User: The target is a type II toxin-antitoxin system RelE/ParE family toxin from Methanosarcinales.

Target sequence: MDIDNILECLTKITIDDLHSTSHFDIRVTQRKNNLIQDANSIKLIILKDKPLGILKQDDKKFKLLYKLNDDYDLVVIISSSSNNPNLNSFNLVTYFIETSNKRKREE

Starting minibinder: MSKKEYEAFFEKRPLDTPEGDVAFLDFAEAAKSRGDTETLRILLSAMREYYKKRGSPQGLMEAAMMKEHLLSN

Structure prediction before any mutation:
């Protein structure tokens, strides 16, 4: 699955197609803040917002970058949850909040 | 891999980045799928050492929570 296919899939899926993993739930608890308070908040961003960028991490994992505000970005790692290419469902693997200043300087 | 080898790996691929975090989870999943609890303990020990060296209370708390998560299943 390539980057263009992931972008298209993200426009067509529903919240039921995004599955939290136990690792992701741990990260949400560990990194809870005013910007991201629960896993549902991250799922809604993925469903509603257009990513600033998508990078392939490996055969099944993708790094998604979203703008949160003028100062911070959301980084989410997702993986394909099925070997069946007709099923568009993804596991949420982990997330980070990063300052947007790094992105702006590295353009 | 030994504790020292994991420590060296995460010096090159920092645990507090998406790439290092994914690598840690891949190592943990592989060890868990083969029932290798000893490797899980070694991996968790390397994670704890990583954050201890950096003086990171948040990282040490994350390491403790991850240990409970990985070893209680």
């Amino acid at each position: 699955m390539d980057i263009d296919n992931i972008l298209e899939c993200l426009t067509k899926i529903t919240i039921d197609d995004l599955h939290s993993t136990s690792h992701f739930d741990i990260r949400v608890t560990q990194r809870k803040n005013n910007l991201i308070q629960d896993a549902n908040s991250i799922k809604l961003i993925i469903l509603k917002d257009k990513p600033l960028g998508i990078l392939k991490q490996d055969d099944k994992k993708f790094k998604l970058l979203y703008k949160l505000n003028d100062d911070y970005d959301l980084v989410v790692i997702i993986s394909s949850s099925s070997n069946n290419p007709n099923l568009n469902s993804f596991n949420l693997v982990t997330y980070f909040i990063e300052t947007s200043n790094k992105r702006k300087r590295e353009e | 891999m030994s504790k020292k080898e994991y420590e060296a790996f995460f010096e090159k691929r920092p645990l507090d980045t998406p790439e290092g975090d994914v690598a840690f989870l891949d190592f943990a999943e592989a060890a868990k799928s083969r029932g290798d609890t000893e490797t899980l303990r070694i991996l968790l020990s390397a994670m704890r050492e990583y954050y201890k060296k950096r003086g990171s209370p948040q990282g040490l708390m994350e390491a403790a929570m991850m240990k409970e998560h990985l070893l209680s299943n």

Advisor: All the structures and effects discussed here are computed predictions, untested by experiment.

User: What does D16G do to the binder?

Advisor: D16 sits in a loop and grazes the target's F96. Predicted affinity falls with glycine, and the variant cannot be placed reliably on the target. So faint a contact hardly explains the loss, though glycine may loosen the loop. The starting sequence remains the working design.

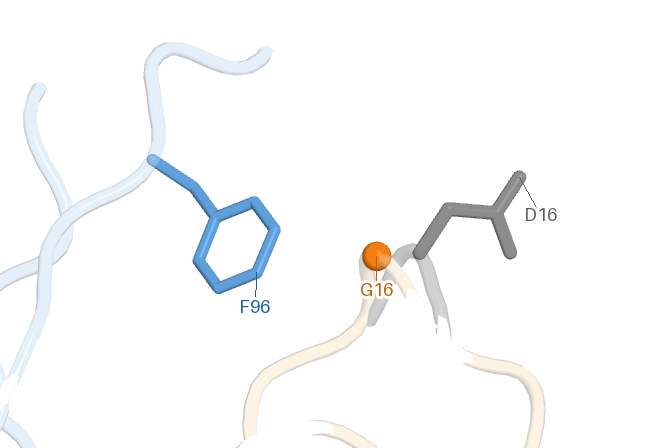
D16G overlaid on the earlier pose near target F96, with the old side chain gray, the new residue orange and target residues blue. Here and below, any dashes link polar atoms that lie close in one sampled model; a bond that most other predictions lack is treated as absent in the text.

User: What about V22L+H69Y?

Advisor: V22, in helix 2, rests against target K61 and I77. H69, in helix 4, hydrogen-bonds to target S22 and H23 and touches I26. The pair makes a poorer predicted binder and is dropped. Its pose is uncertain, and either larger side chain could be crowding the interface.

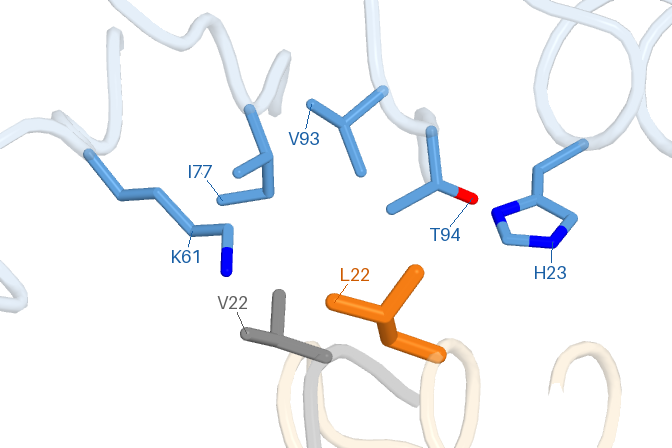
V22L among target H23, K61, I77, V93 and T94.

User: And E19M+L25G?

Advisor: Both are in helix 2, where E19 forms a salt bridge with target K63 and L25 leans on target H23. Predicted binding is stronger, so this becomes the working design. M19 trades the salt bridge for contact with target Q57, and G25 only brushes H23. Binder D21 now lies against H23, binder M66 reaches target I26, and binder D26 is no longer near the like charge of target D58. Removing the leucine may let the helix settle better, but the two mutations cannot be separated.

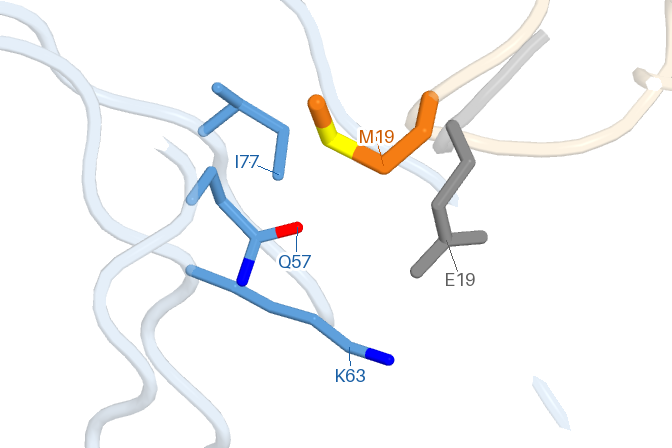
E19M with target Q57, K63 and I77.

User: From there, how does D16S+M65Q fare?

Advisor: D16 skims target F96, and M65 in helix 4 lies against target Q30. Predicted affinity rises sharply, and both mutations are carried forward. S16 keeps the faint contact, while Q65 stays against Q30 and adds a hydrogen bond to it. Binder H69 loses its bond to target S22. Pairing two amides plausibly helps, although the serine may contribute too.

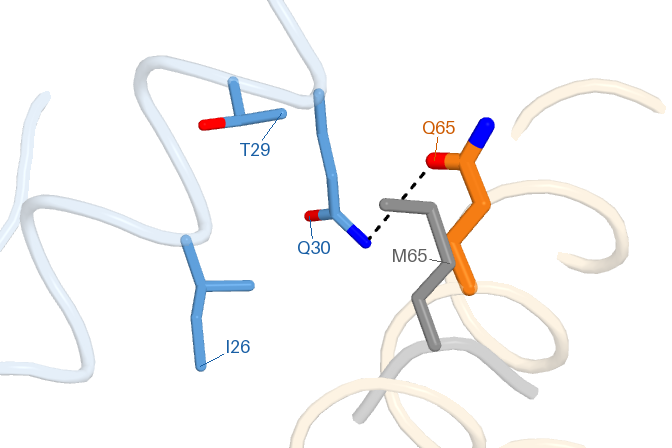
M65Q beside target I26, T29 and Q30.

User: What happens with M47L+Q65I?

Advisor: M47, in helix 3, just reaches target R27, and Q65 has that bond to target Q30. This step is predicted to be very harmful and is discarded. No dependable pose emerges. Isoleucine cannot make the side-chain hydrogen bond, which is one possible cause, but M47L could also matter.

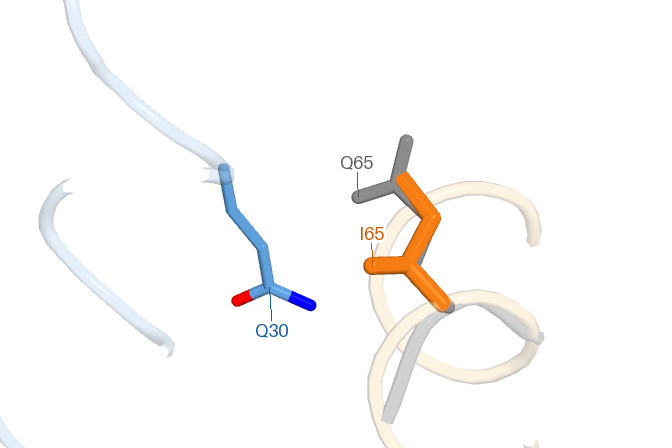
Q65I overlaid on the earlier pose beside target Q30.

User: What does M19L+D21E do?

Advisor: M19 touches target Q57 and I77. D21 hydrogen-bonds to target H23 and T94, forms a salt bridge with R27 and contacts F96. Predicted binding is much weaker, so the working design stands. The new contacts are uncertain. Glutamate keeps the charge, but its extra carbon may push the carboxylate out of a closely fitted network. The leucine's share is unknown.

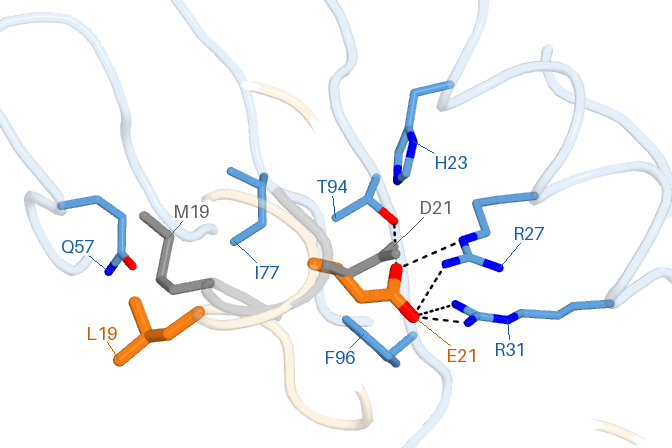
M19L+D21E with target H23, R27, Q57, I77, T94 and F96.

User: How about D26W+E62R?

Advisor: D26 in helix 2 has only a glancing contact with target K61. E62 in helix 4 forms salt bridges with target R27 and R31 and a backbone hydrogen bond with Q30. Predicted affinity falls steeply, and neither mutation is kept. There is no trustworthy pose, but an arginine facing two target arginines is likely to be repelled, and the tryptophan removes a negative charge near K61.

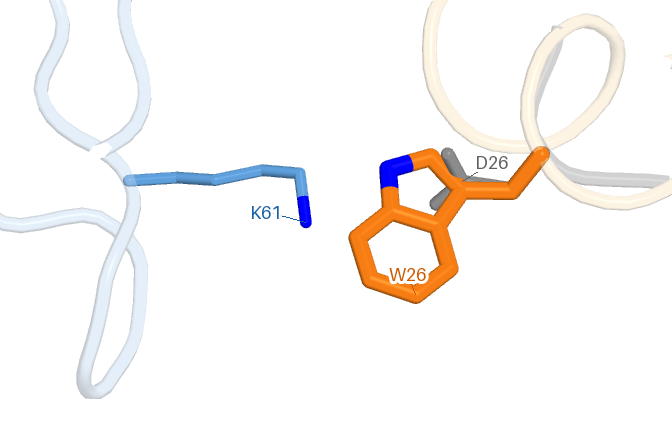
D26W overlaid on the earlier pose near target K61.

User: What is the effect of P18V?

Advisor: P18 in helix 2 nestles against a hydrophobic patch made of target V75, I77 and F96. Valine gives a far poorer predicted binder, so proline stays. V18 retains I77 and F96 but loses V75. Binder H69 gains a bond to the backbone of target S22, yet binder M19 loses I77, E62 loses its bridge to target R31, and Q65 no longer nestles against target Q30. The proline ring may help seat the whole binder.

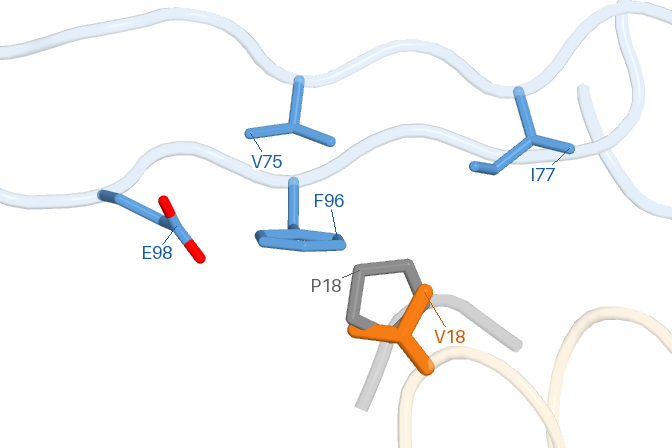
P18V with target V75, I77, F96 and E98.

User: And F24H+L70K?

Advisor: F24 in helix 2 rests on target H23, and L70 in helix 4 lightly touches target I26. The pair is predicted to be strongly harmful and is set aside. With the placement unresolved, contacts offer no explanation, though making two hydrophobic residues polar might disturb the binder's own packing.

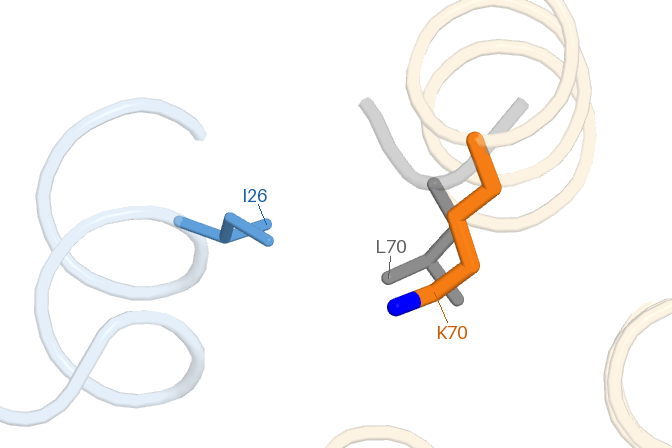
L70K overlaid on the earlier pose near target I26.

User: What does P18F give?

Advisor: P18 sits against target V75, I77 and F96. Predicted binding is far weaker with phenylalanine, and the working design is unchanged. The variant finds no reliable position. Hydrophobicity alone seems insufficient here, and the large ring probably does not fit.

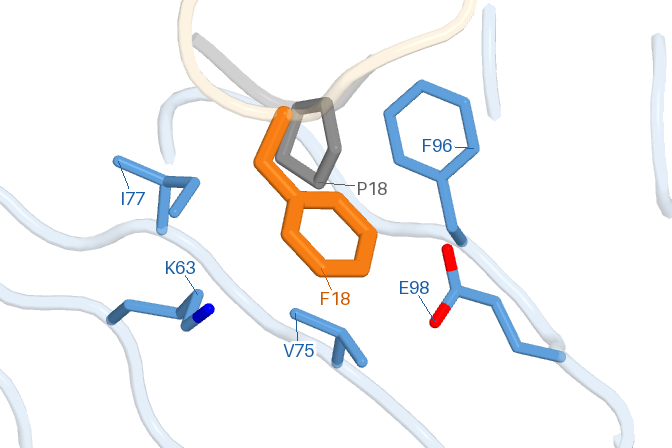
P18F among target K63, V75, I77, F96 and E98.

User: What about D21Y+Q65A?

Advisor: D21 ties together target H23, R27 and T94, while Q65 bonds to target Q30. Predicted affinity drops a long way, and both mutations are rejected. The pose is undetermined. Tyrosine replaces a compact charge with a bulky ring and alanine removes an amide, so either could cost important polar contacts.

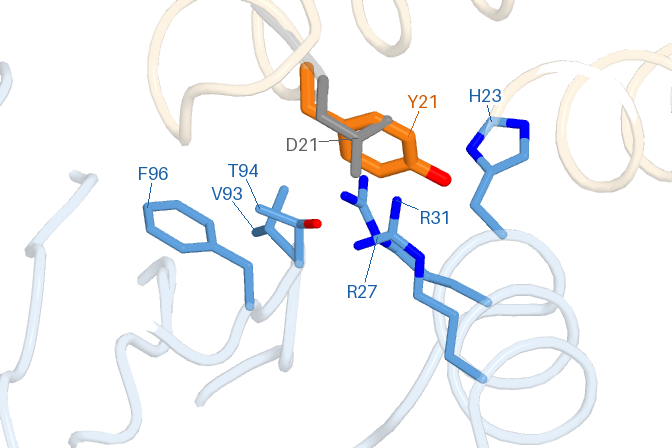
D21Y with target H23, R27, R31, V93, T94 and F96.

User: How does H69F fare?

Advisor: In the working design, H69 touches target I26 and makes no hydrogen bonds across the interface. Phenylalanine is predicted to be helpful and is adopted. F69 keeps I26 and also reaches target T29 and Q30. A nonpolar ring probably covers this face of the target helix better. The earlier tyrosine adds a hydroxyl and comes paired with V22L, so it does not rule out aromatic rings here.

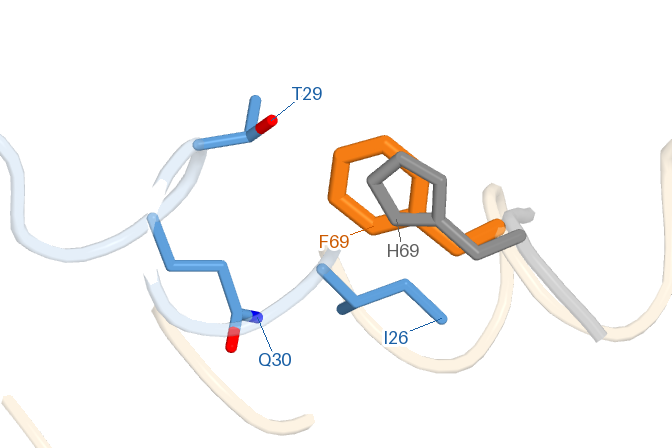
H69F beside target I26, T29 and Q30.

User: What happens with P18E?

Advisor: P18 now contacts target I77 and F96. The variant is a much poorer predicted binder and is not kept. E18 still touches F96 and gains a salt bridge with target K63, but it lies near the negative target E98, and binder M19 loses I77. Binder D26 and E29 gain contacts elsewhere. Repulsion and a charge on a hydrophobic patch apparently outweigh those gains.

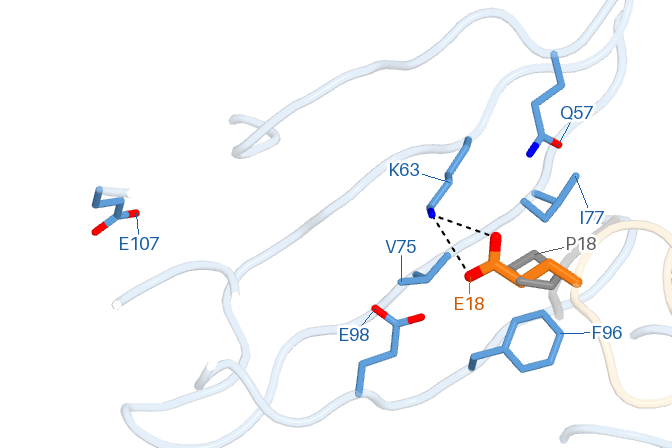
P18E with target K63, V75, I77, F96 and E98.

User: And M47R?

Advisor: M47 makes only marginal contact with target R27. Predicted affinity falls greatly, so methionine stays. The complex cannot be modelled with confidence, and the old contact is too slight to explain this. Arginine might repel R27 or upset the packing of the binder's helices.

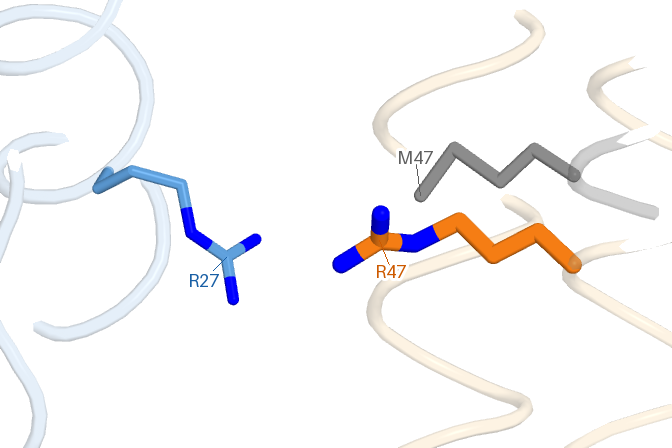
M47R near target R27.

User: What does S16V+V22Y do?

Advisor: S16 brushes target F96, and V22 fits against target K61, I77 and V93. Predicted binding is much weaker, and the pair is dropped. No clear pose results. Tyrosine may be too large for the site, in line with the step containing V22L, although valine could also strain the loop.

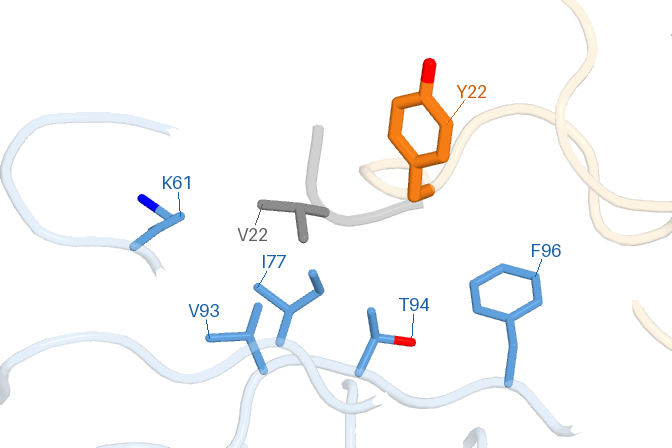
V22Y overlaid on the earlier pose among target K61, I77, V93, T94 and F96.

User: What about V22A?

Advisor: V22 meets K61, I77 and V93 on the target's strands. Predicted affinity rises, and alanine joins the working design. A22 keeps all three contacts, while binder M19 gains contact with K61 and binder D26 forms a salt bridge with it. The smaller side chain probably lets helix 2 sit more snugly, which fits the losses in both steps with larger residues here.

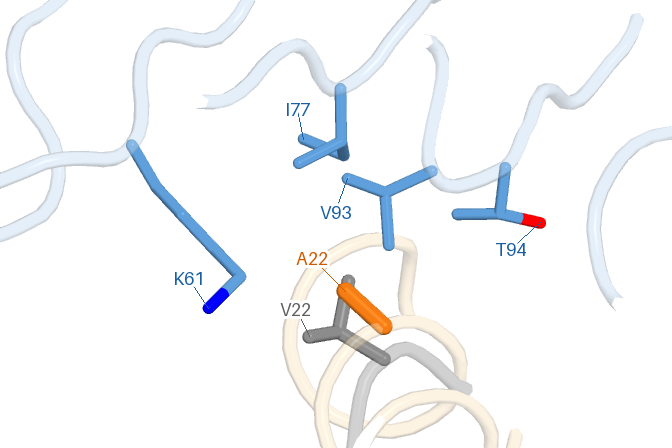
V22A with target K61, I77, V93 and T94.

User: How does E62Y turn out?

Advisor: E62 pairs with target R27 and R31 and lies along Q30. Tyrosine is predicted to be highly harmful, so glutamate is retained. The new arrangement is uncertain. Both a neutral replacement and the earlier pair containing a positive one fare badly, suggesting that these arginines need an acidic partner.

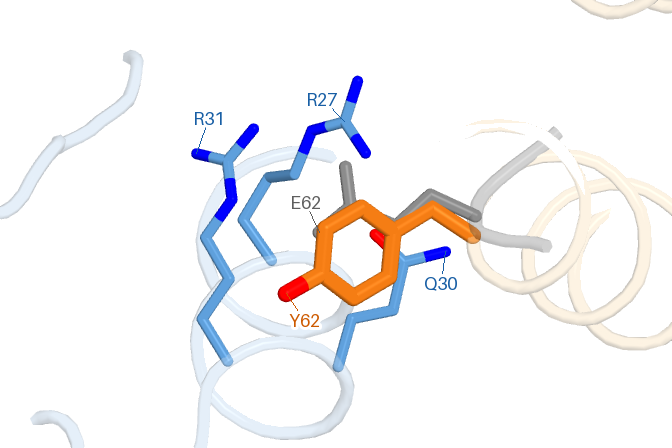
E62Y beside target R27, Q30 and R31.

User: And E29L?

Advisor: E29 in helix 2 hydrogen-bonds to target T21 and S22 and to the backbone of S22 and H23. The mutation is predicted to be harmless but brings no clear gain, so E29 stays. L29 simply rests against T21. Those hydrogen bonds may be worth little in competition with water, or the new packing may offset their loss.

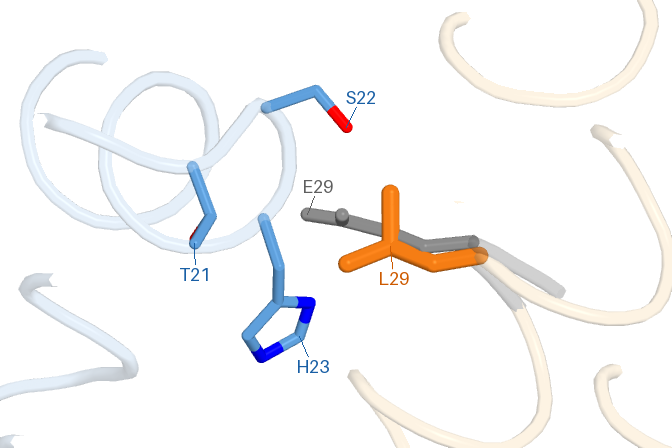
E29L with target T21, S22 and H23.

User: What is the effect of F24M+G25H?

Advisor: F24 leans on target H23, which G25 only grazes. Predicted binding is weaker, and neither mutation is taken up. M24 keeps H23, and H25 touches target T21, H23 and V93, but binder M19 loses target K61 and binder F69 loses target T29. Bulk at position 25 may shift the binder, consistent with the gain in the step containing L25G, though neither step isolates that position.

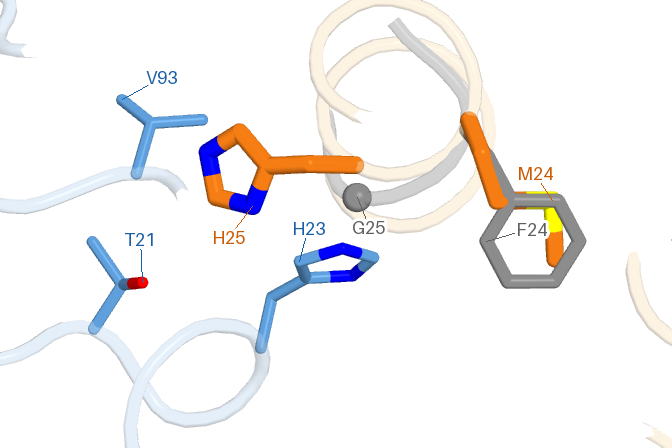
F24M+G25H with target T21, H23 and V93.

User: Which design comes out best overall?

Advisor: It is the one carrying D16S+E19M+V22A+L25G+M65Q+H69F, a far better predicted binder than the start, with a confidently modelled interface.

Final sequence: MSKKEYEAFFEKRPLSTPMGDAAFGDFAEAAKSRGDTETLRILLSAMREYYKKRGSPQGLMEAAQMKEFLLSN

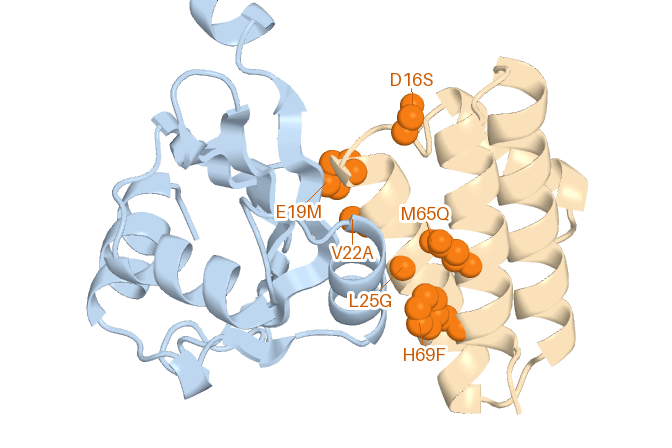
The whole final complex, with the target pale blue, the binder pale orange and side chains that differ from the start as orange spheres.

User: What does this target want from a binder?

Advisor: The predictions favor two acidic anchors: a short aspartate at binder position 21 for target H23, R27 and T94, and a glutamate at 62 for target R27 and R31.

Along helix 2 they favor compact residues, with proline at 18 on the target's V75, I77 and F96 patch and alanine at 22 against its strands. On helix 4, phenylalanine at 69 suits target I26 and T29. Serine at 16, methionine at 19, glycine at 25 and a glutamine at 65 that bonds to target Q30 also appear favorable, but that evidence comes from paired mutations. Binder position 29 accepts either glutamate or leucine.

The predictions argue against replacing binder P18, removing the acid at 62, or placing glycine at 16 or arginine at 47. Less directly, they discourage lengthening D21 and adding bulk at 22 or 25. A new contact at one position is a poor trade when it costs the fit of the surrounding interface.